The starting design is a 93-residue helical minibinder set against a Rieske domain-containing protein from Alphaproteobacteria. Every structure and binding verdict here comes from computation, not experiment.

Target sequence: MREIFVANTDEIEDRERKVIVDGDLEIGVFRLGEDFFAWENNCPHSGGPICQGRIMNRVIENLDENKKSHGFLYVDEDVHIICPWHGFEFNIRTGVHPGDSQAKLNGYVVVVRDGGVYVEIE

Starting design: SKEYRMKRIMKASFFRYFSELAKALEEGDIKEAQDMKDFLASADIELIRKYFPEDIIDAMEELINFMRENPELDKEELVKKSEKIIKMLEEMN

Structure prediction before any mutation:
Amino acid sequence: MREIFVANTDEIEDRERKVIVDGDLEIGVFRLGEDFFAWENNCPHSGGPICQGRIMNRVIENLDENKKSHGFLYVDEDVHIICPWHGFEFNIRTGVHPGDSQAKLNGYVVVVRDGGVYVEIE
Amino acid sequence: SKEYRMKRIMKASFFRYFSELAKALEEGDIKEAQDMKDFLASADIELIRKYFPEDIIDAMEELINFMRENPELDKEELVKKSEKIIKMLEEMN
């Protein structure tokens, strides 16, 4: 187990990321509020560069009991990262696709210590 | 079914993408509009074809190809093509 220094906490804006490289491994370290999450830059769908993806609130369809659509709703507490290749999206906190629990980003432990952000590898 | 869930999720996702592009263009937010254009232009439409009716796929392909062939932000044309797709998505069952 080794640590890689990513940045000071104030160097990563809310709803932004910093990408680090360790050999062939690319890891995006994302900030949401005071929380940090680390995901491999490899979308499970087709290998797309998920860490270059946009960070947006989840949108759901407003369906009634007869499955009739009444438009779309932004979900304020669900912030997702969206793969630029196919628009596949993953919850920034869990790395999981909202429609397929088997579609997951590969994650790493983030340690915040003395104002610095670190990622644990292996 | 999983296929049904995936179709609804993809419908909502693409409604959001085209709505946010159109919004950025209308508001004159050039950086956001360019970022959304670049995001959409990187898409591989063949991998999402199974989630949408062919007429919507054709409209998305038309817009994406237009964006790839025209590097500048043509606000009027991009908004027009985006709004066409947004309307089609809103009417999609």

The binder's first helix supplies most of the interface, running from the target's loop at His97 to Asp100 across strand residues Met56, Val59, Phe72 and Tyr74. The second helix meets target Arg54 and Pro84, and the third reaches target His86. Each round makes its swaps in the template, the best binder so far, and is compared with it.

## Round 1: Glu32 to Asn

Glu32, in the binder's second helix, forms a salt bridge with target Arg54. Predicted binding after the swap is tentatively unchanged. Asn32 hydrogen-bonds to the same arginine, so a neutral polar partner seems sufficient. The template keeps Glu32.

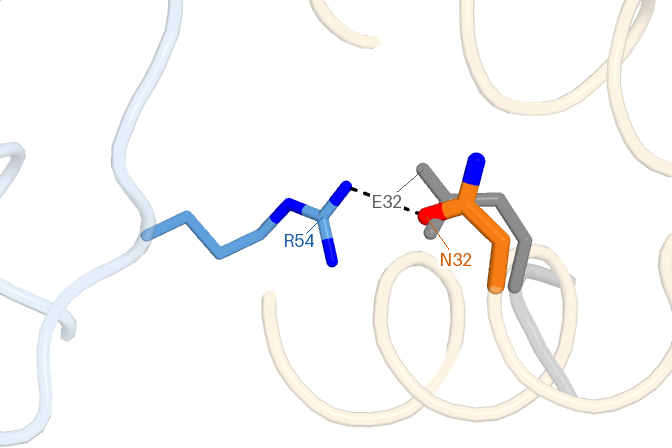
Glu32 to Asn beside target Arg54, with the old side chain gray, the new one orange and the target blue. Throughout, dashed lines are the polar contacts of just the one model drawn; the discussion ignores those that don't recur across predictions.

## Round 2: Arg16 to Glu

Arg16, in the first helix, lies against target Met56, Val59 and Tyr74, hydrogen-bonds to the Asn57 backbone and pairs with Glu89. Given this charge reversal, predicted binding stays level. Glu16 loses the polar links but keeps the packing, while binder Phe14 and Tyr51 gain contacts that may compensate. Arg16 stays.

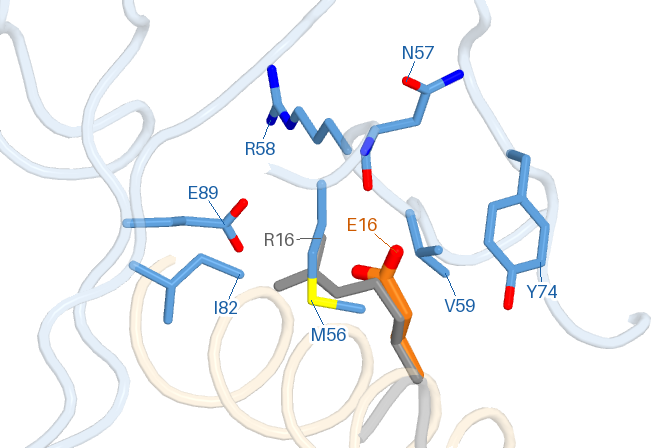
Arg16 to Glu among target Met56, Asn57, Val59, Tyr74 and Glu89.

## Round 3: Ile9 to Ser

Ile9, in the first helix, rests on target His97 and Pro98. In modelled binding, the swap is neither a gain nor a loss. Ser9 only grazes that loop, and binder Arg5 loses its hydrogen bond to target Gly99, suggesting that a close fit here is dispensable. The template is unchanged.

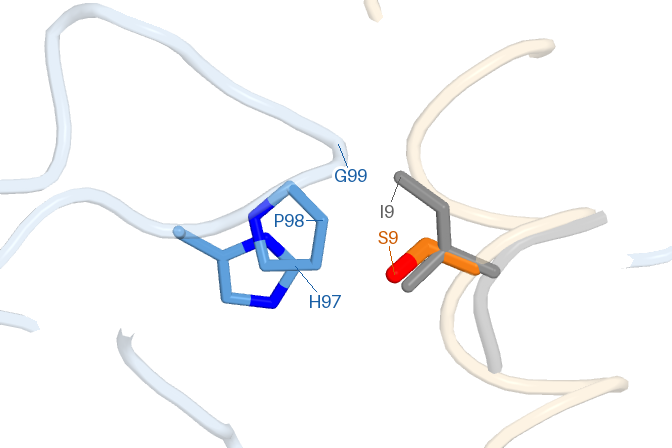
Ile9 to Ser beside target His97, Pro98 and Gly99.

## Round 4: Ala12 to Arg

Ala12, in the first helix, sits against target Val59, Ile60 and Phe72. With arginine there, the binder is predicted to hold the target far less tightly. No reliable bound arrangement emerges, so the new contacts are unknown. A long, charged side chain probably cannot fit where a methyl group was tucked, and Ala12 stays.

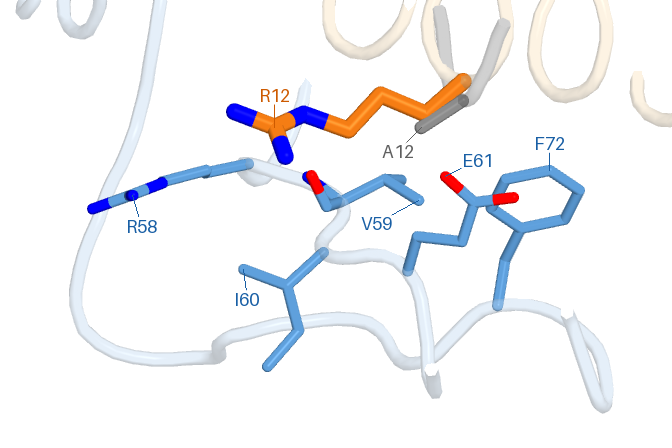
Ala12 to Arg near target Val59, Ile60, Glu61 and Phe72.

## Round 5: Phe15 to Trp

Phe15, a helical turn further on, contacts target Phe72. After the swap, the binder is expected to bind tighter. Trp15 keeps that contact and also reaches target Val59 and Tyr74, so its larger ring probably covers more of this hydrophobic patch. The Trp15 variant becomes the template.

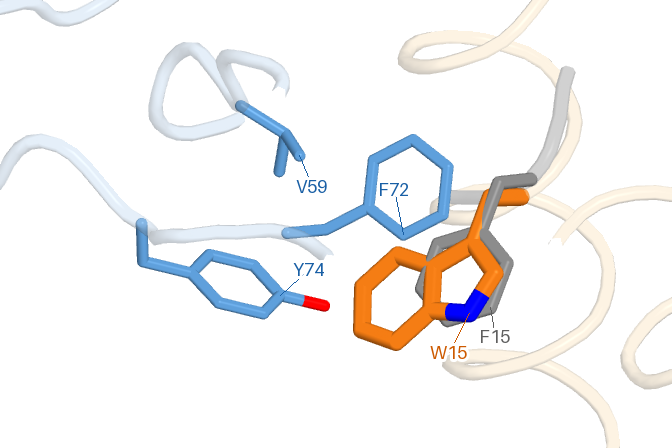
Phe15 to Trp with target Val59, Phe72 and Tyr74.

## Round 6: Arg16 to Tyr

Binder Arg16 still touches target Met56, Val59 and Tyr74, with polar links to Asn57 and Glu89. The computed verdict on this variant is an equivalent binder. Tyr16 keeps only the packing, and binder Glu20 loses its hydrogen bond to target Tyr74, while binder Met10 and Phe14 gain contacts. As with glutamate, the positive charge seems optional. Arg16 remains.

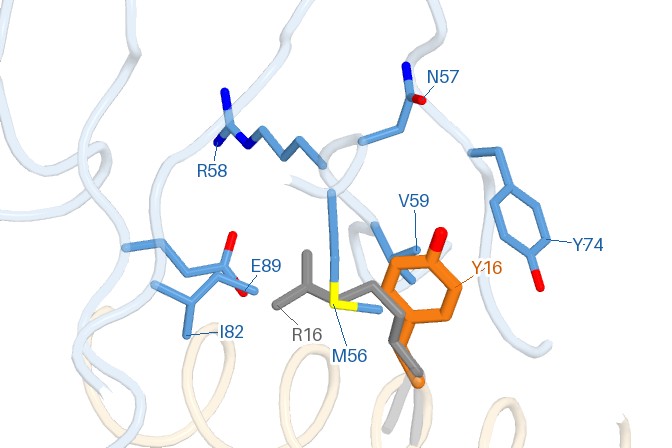
Arg16 to Tyr among target Met56, Asn57, Val59, Tyr74 and Glu89.

## Round 7: Ile30 to Glu

Ile30, in the second helix, makes no lasting contact with the target. Modelled binding after the swap is provisionally unchanged. Glu30 makes none either, which likely explains why the added charge matters little. The swap is not kept.

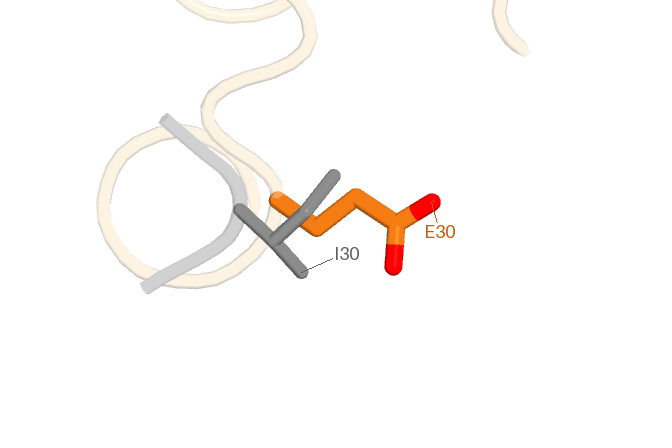
Ile30 to Glu, with no target residue near enough to draw.

## Round 8: Arg5 to Ile

Arg5, early in the first helix, hydrogen-bonds to the backbone of target Gly99. Given isoleucine, predicted binding holds steady. The new side chain cannot make that bond and merely brushes the glycine. As in round 3, the bond appears to contribute little. The template keeps Arg5.

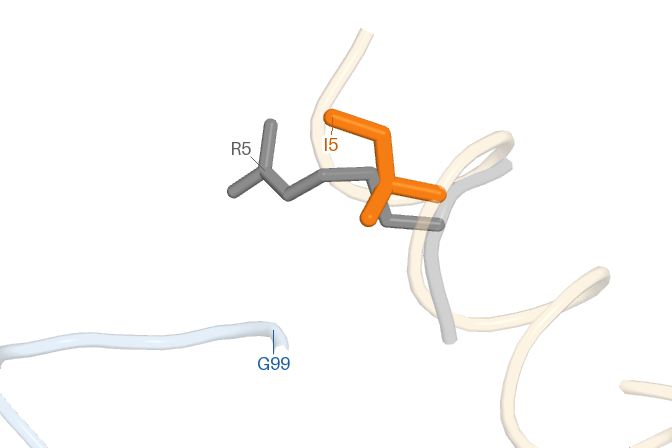
Arg5 to Ile beside target Gly99.

## Round 9: Met10 to Asn

Met10, in the first helix, only skims target His86. For computed binding, the swap is neither an advance nor a setback. Asn10 has no persistent target contact, and there was probably little to lose. Met10 stays.

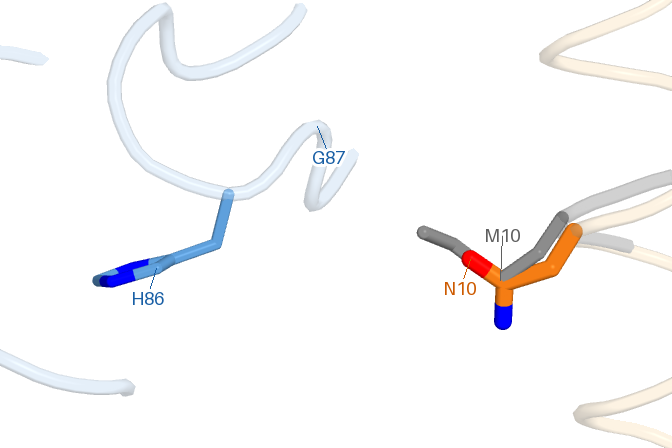
Met10 to Asn near target His86 and Gly87.

## Round 10: Asn65 to Asp

Asn65, in the fourth helix, has no regular partner on the target. With aspartate, the modelled binder appears to bind just as tightly. Asp65 is also off the interface, where its charge presumably has little influence. The template stands.

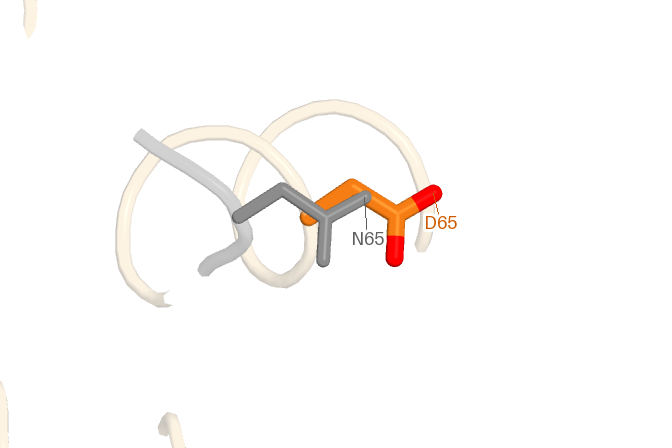
Asn65 to Asp, with no target residue close enough to show.

## Round 11: Trp15 to Ile and Arg16 to Gln

Together these binder neighbors cover target Met56, Val59, Phe72 and Tyr74, and the arginine also bonds to target Asn57 and Glu89. After both swaps, the binder is expected to bind far more loosely. It has no dependable placement from which to read contacts. Since position 16 tolerates glutamate and tyrosine, losing the tryptophan ring is the likelier cause, although neither swap is tested alone. Both are discarded.

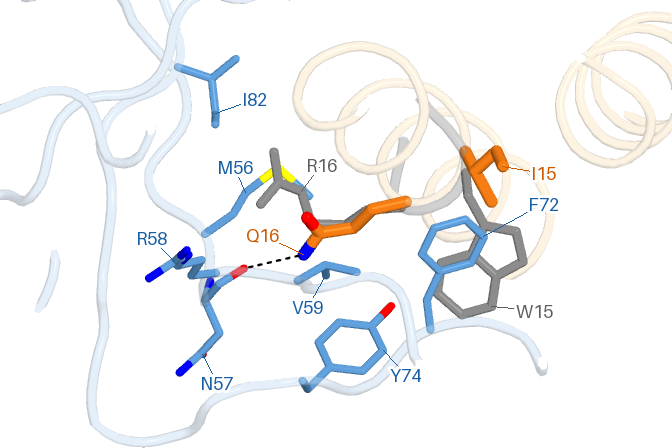
Trp15 to Ile and Arg16 to Gln near target Met56, Val59, Phe72 and Tyr74.

## Round 12: Lys50 to Pro and Met92 to Arg

Lys50 lies in the third helix and Met92 in the binder's tail, and neither holds a target contact. The predicted verdict is an improved binder. The new residues also stay off the target, but binder Arg8 gains a hydrogen bond to the target's Lys67 backbone, and binder Met10 and Phe14 settle against target Phe88 and Gly87, respectively.

Proline restricts the backbone and might subtly reseat the binder, but the contacts do not reveal the cause, and neither swap can be credited alone. Both enter the template, joining Trp15.

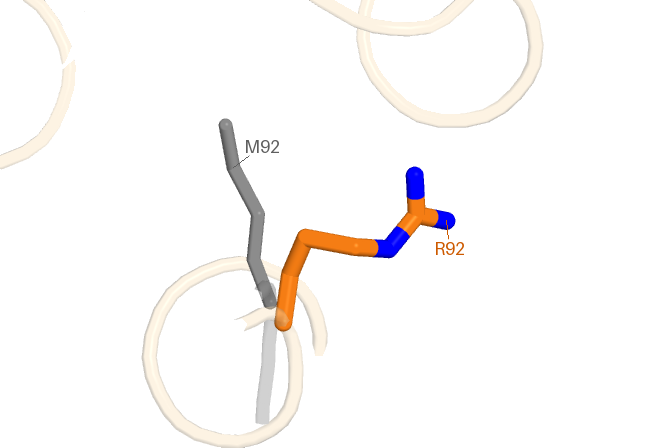
Met92 to Arg, with no target residue within drawing range.

## Round 13: Asp44 to Tyr and Ile48 to Tyr

Asp44, in a binder loop, shares a backbone hydrogen bond with target Trp85, and Ile48, in the third helix, leans on target His86. Predicted binding after these swaps is tentatively the same. Tyr44 hardly reaches the tryptophan, while Tyr48 lies along target His86 and Gly87 and hydrogen-bonds to the backbone from Trp85 to Gly87. Binder Phe14 and Tyr17 lose hold of that glycine, so gains and losses may cancel. Neither swap is kept.

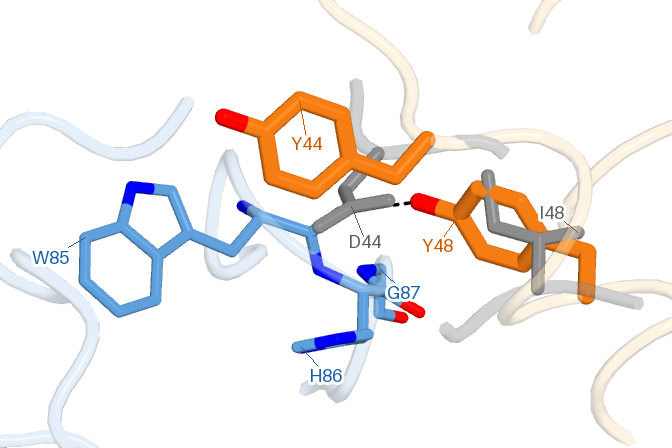
Asp44 to Tyr and Ile48 to Tyr beside target Trp85, His86 and Gly87.

## Round 14: Trp15 to Ile and Phe39 to Met

Binder Trp15 spans target Val59, Phe72 and Tyr74, while Phe39, in the second helix, meets target Arg54, Ile82 and Pro84. Given both swaps, computed binding drops sharply. Ile15 retains only target Phe72, Met39 loses target Ile82, and binder Arg8 and Ile9 shed contacts, though binder Tyr17 gains a hydrogen bond to target Glu89. Round 11 also casts suspicion on Ile15, but Met39 may contribute. The template is unchanged.

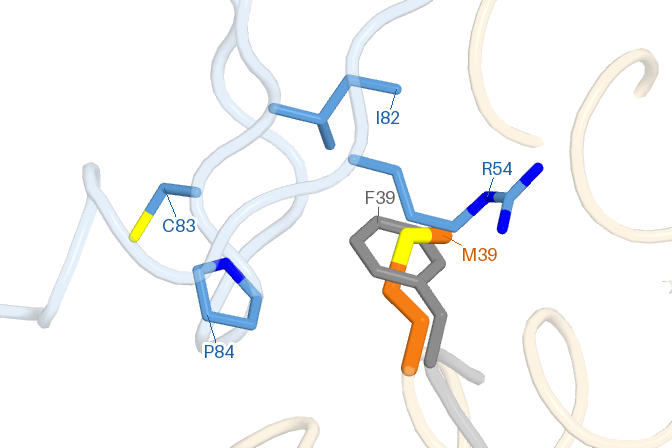
Phe39 to Met with target Arg54, Ile82, Cys83 and Pro84.

## Round 15: Ala12 to Val

The methyl group of binder Ala12 faces target Val59, Ile60 and Phe72. In predicted binding, valine is a step backward from the template. Val12 keeps those neighbors and adds target Glu61, but binder Arg8 and Lys11 stop packing against that glutamate, and Arg8 loses its bond to target Lys67. Extra bulk seems to disturb the helix's seating, consistent with the larger penalty for arginine. Ala12 stays.

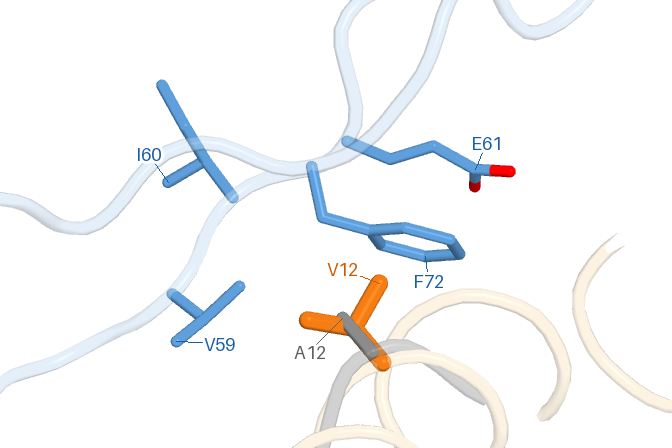
Ala12 to Val among target Val59, Ile60, Glu61 and Phe72.

## Round 16: Ile9 to Val and Phe14 to Met

In the first helix, Ile9 touches target His97 and Pro98, and Phe14 touches target His86 and Gly87. With both swaps, the binder is predicted to bind about as tightly. Val9 keeps only the proline, Met14 has no stable partner, and binder Met10, Asp44 and Ile48 lose contacts too. These interactions appear to be secondary. Neither swap is adopted.

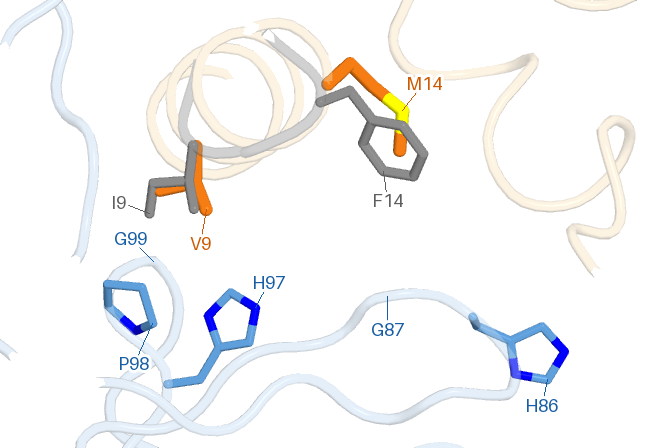
Ile9 to Val and Phe14 to Met near target His86, Gly87, His97 and Pro98.

## Round 17: Leu63 to His

The binder's Leu63, in its fourth helix, has no sustained target contact. After the swap, the design is expected to bind as before. His63 likewise stays clear of the interface, the probable reason. The template keeps its leucine.

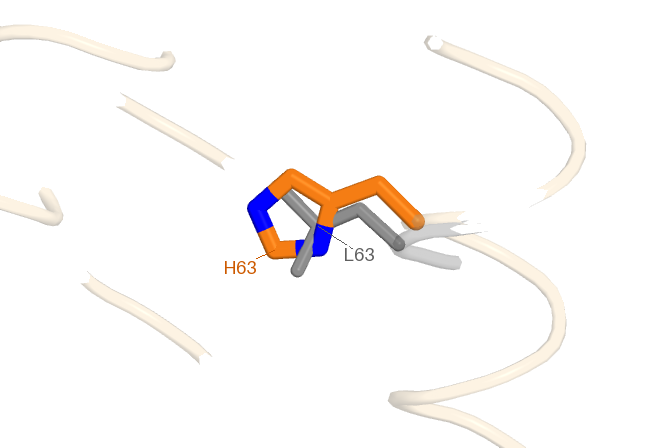
Binder Leu63 to His, with no target residue near enough to appear.

## Round 18: Phe39 to Tyr and Ile48 to Gln

Binder Phe39 rests on target Arg54, Ile82 and Pro84, and binder Ile48 on target His86. The modelled verdict is an equivalent binder. Tyr39 exchanges packing against target Ile82 for a hydrogen bond to its backbone, and Gln48 leaves the histidine to bond with the target's Trp85 backbone. Binder Met10 and Arg16 gain packing, while binder Phe14 loses some and Ser13 and Tyr17 lose hydrogen bonds. The trade seems even, and the template stands.

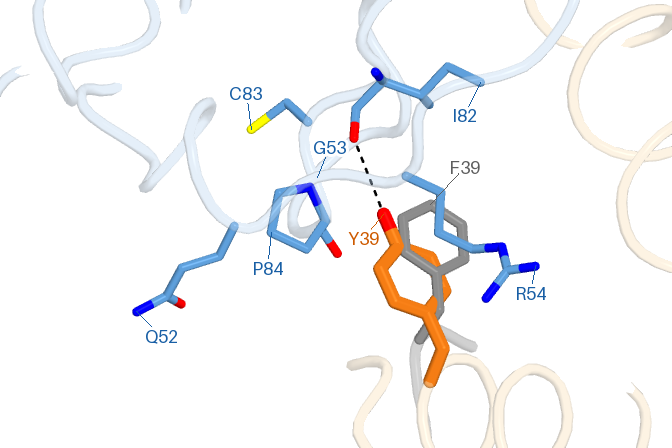
Phe39 to Tyr beside target Arg54, Ile82, Cys83 and Pro84.

## The resulting design

The best design is the round 12 template, carrying Phe15 to Trp, Lys50 to Pro and Met92 to Arg. It is predicted to bind far better than the start, with a confidently modelled interface.

Final sequence: SKEYRMKRIMKASFWRYFSELAKALEEGDIKEAQDMKDFLASADIELIRPYFPEDIIDAMEELINFMRENPELDKEELVKKSEKIIKMLEERN

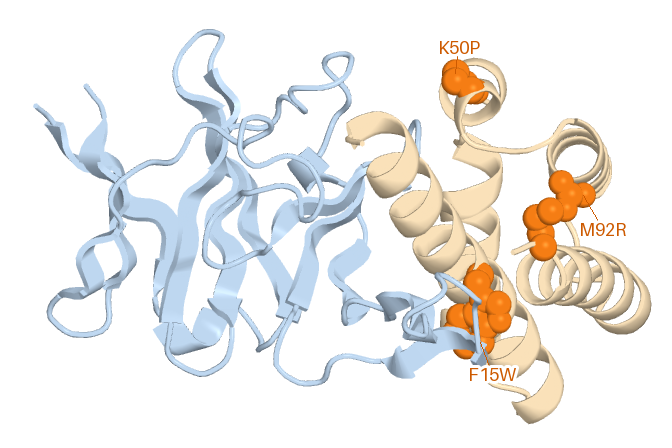
The whole final complex, with the target pale blue, the binder pale orange and side chains that differ from the start as orange spheres.

The predictions favor a helix seated closely on the target's hydrophobic patch of Val59, Phe72 and Tyr74. Binder position 12 does best with a small side chain, alanine, and position 15 with a broad aromatic one, tryptophan. Position 16 accepts arginine, glutamate or tyrosine, all of which lie against target Met56, Val59 and Tyr74. At position 39, phenylalanine or tyrosine appears to suit target Arg54 and Pro84. Binder Met6 and Tyr17 also line the interface, but their preferences are untested.

The predictions are more forgiving at binder positions 5, 9 and 32, and they favor Pro50 and Arg92 as a pair, for reasons the contacts leave open. They argue against added bulk at position 12 and, less certainly because other swaps accompany it, against shrinking Trp15 to isoleucine.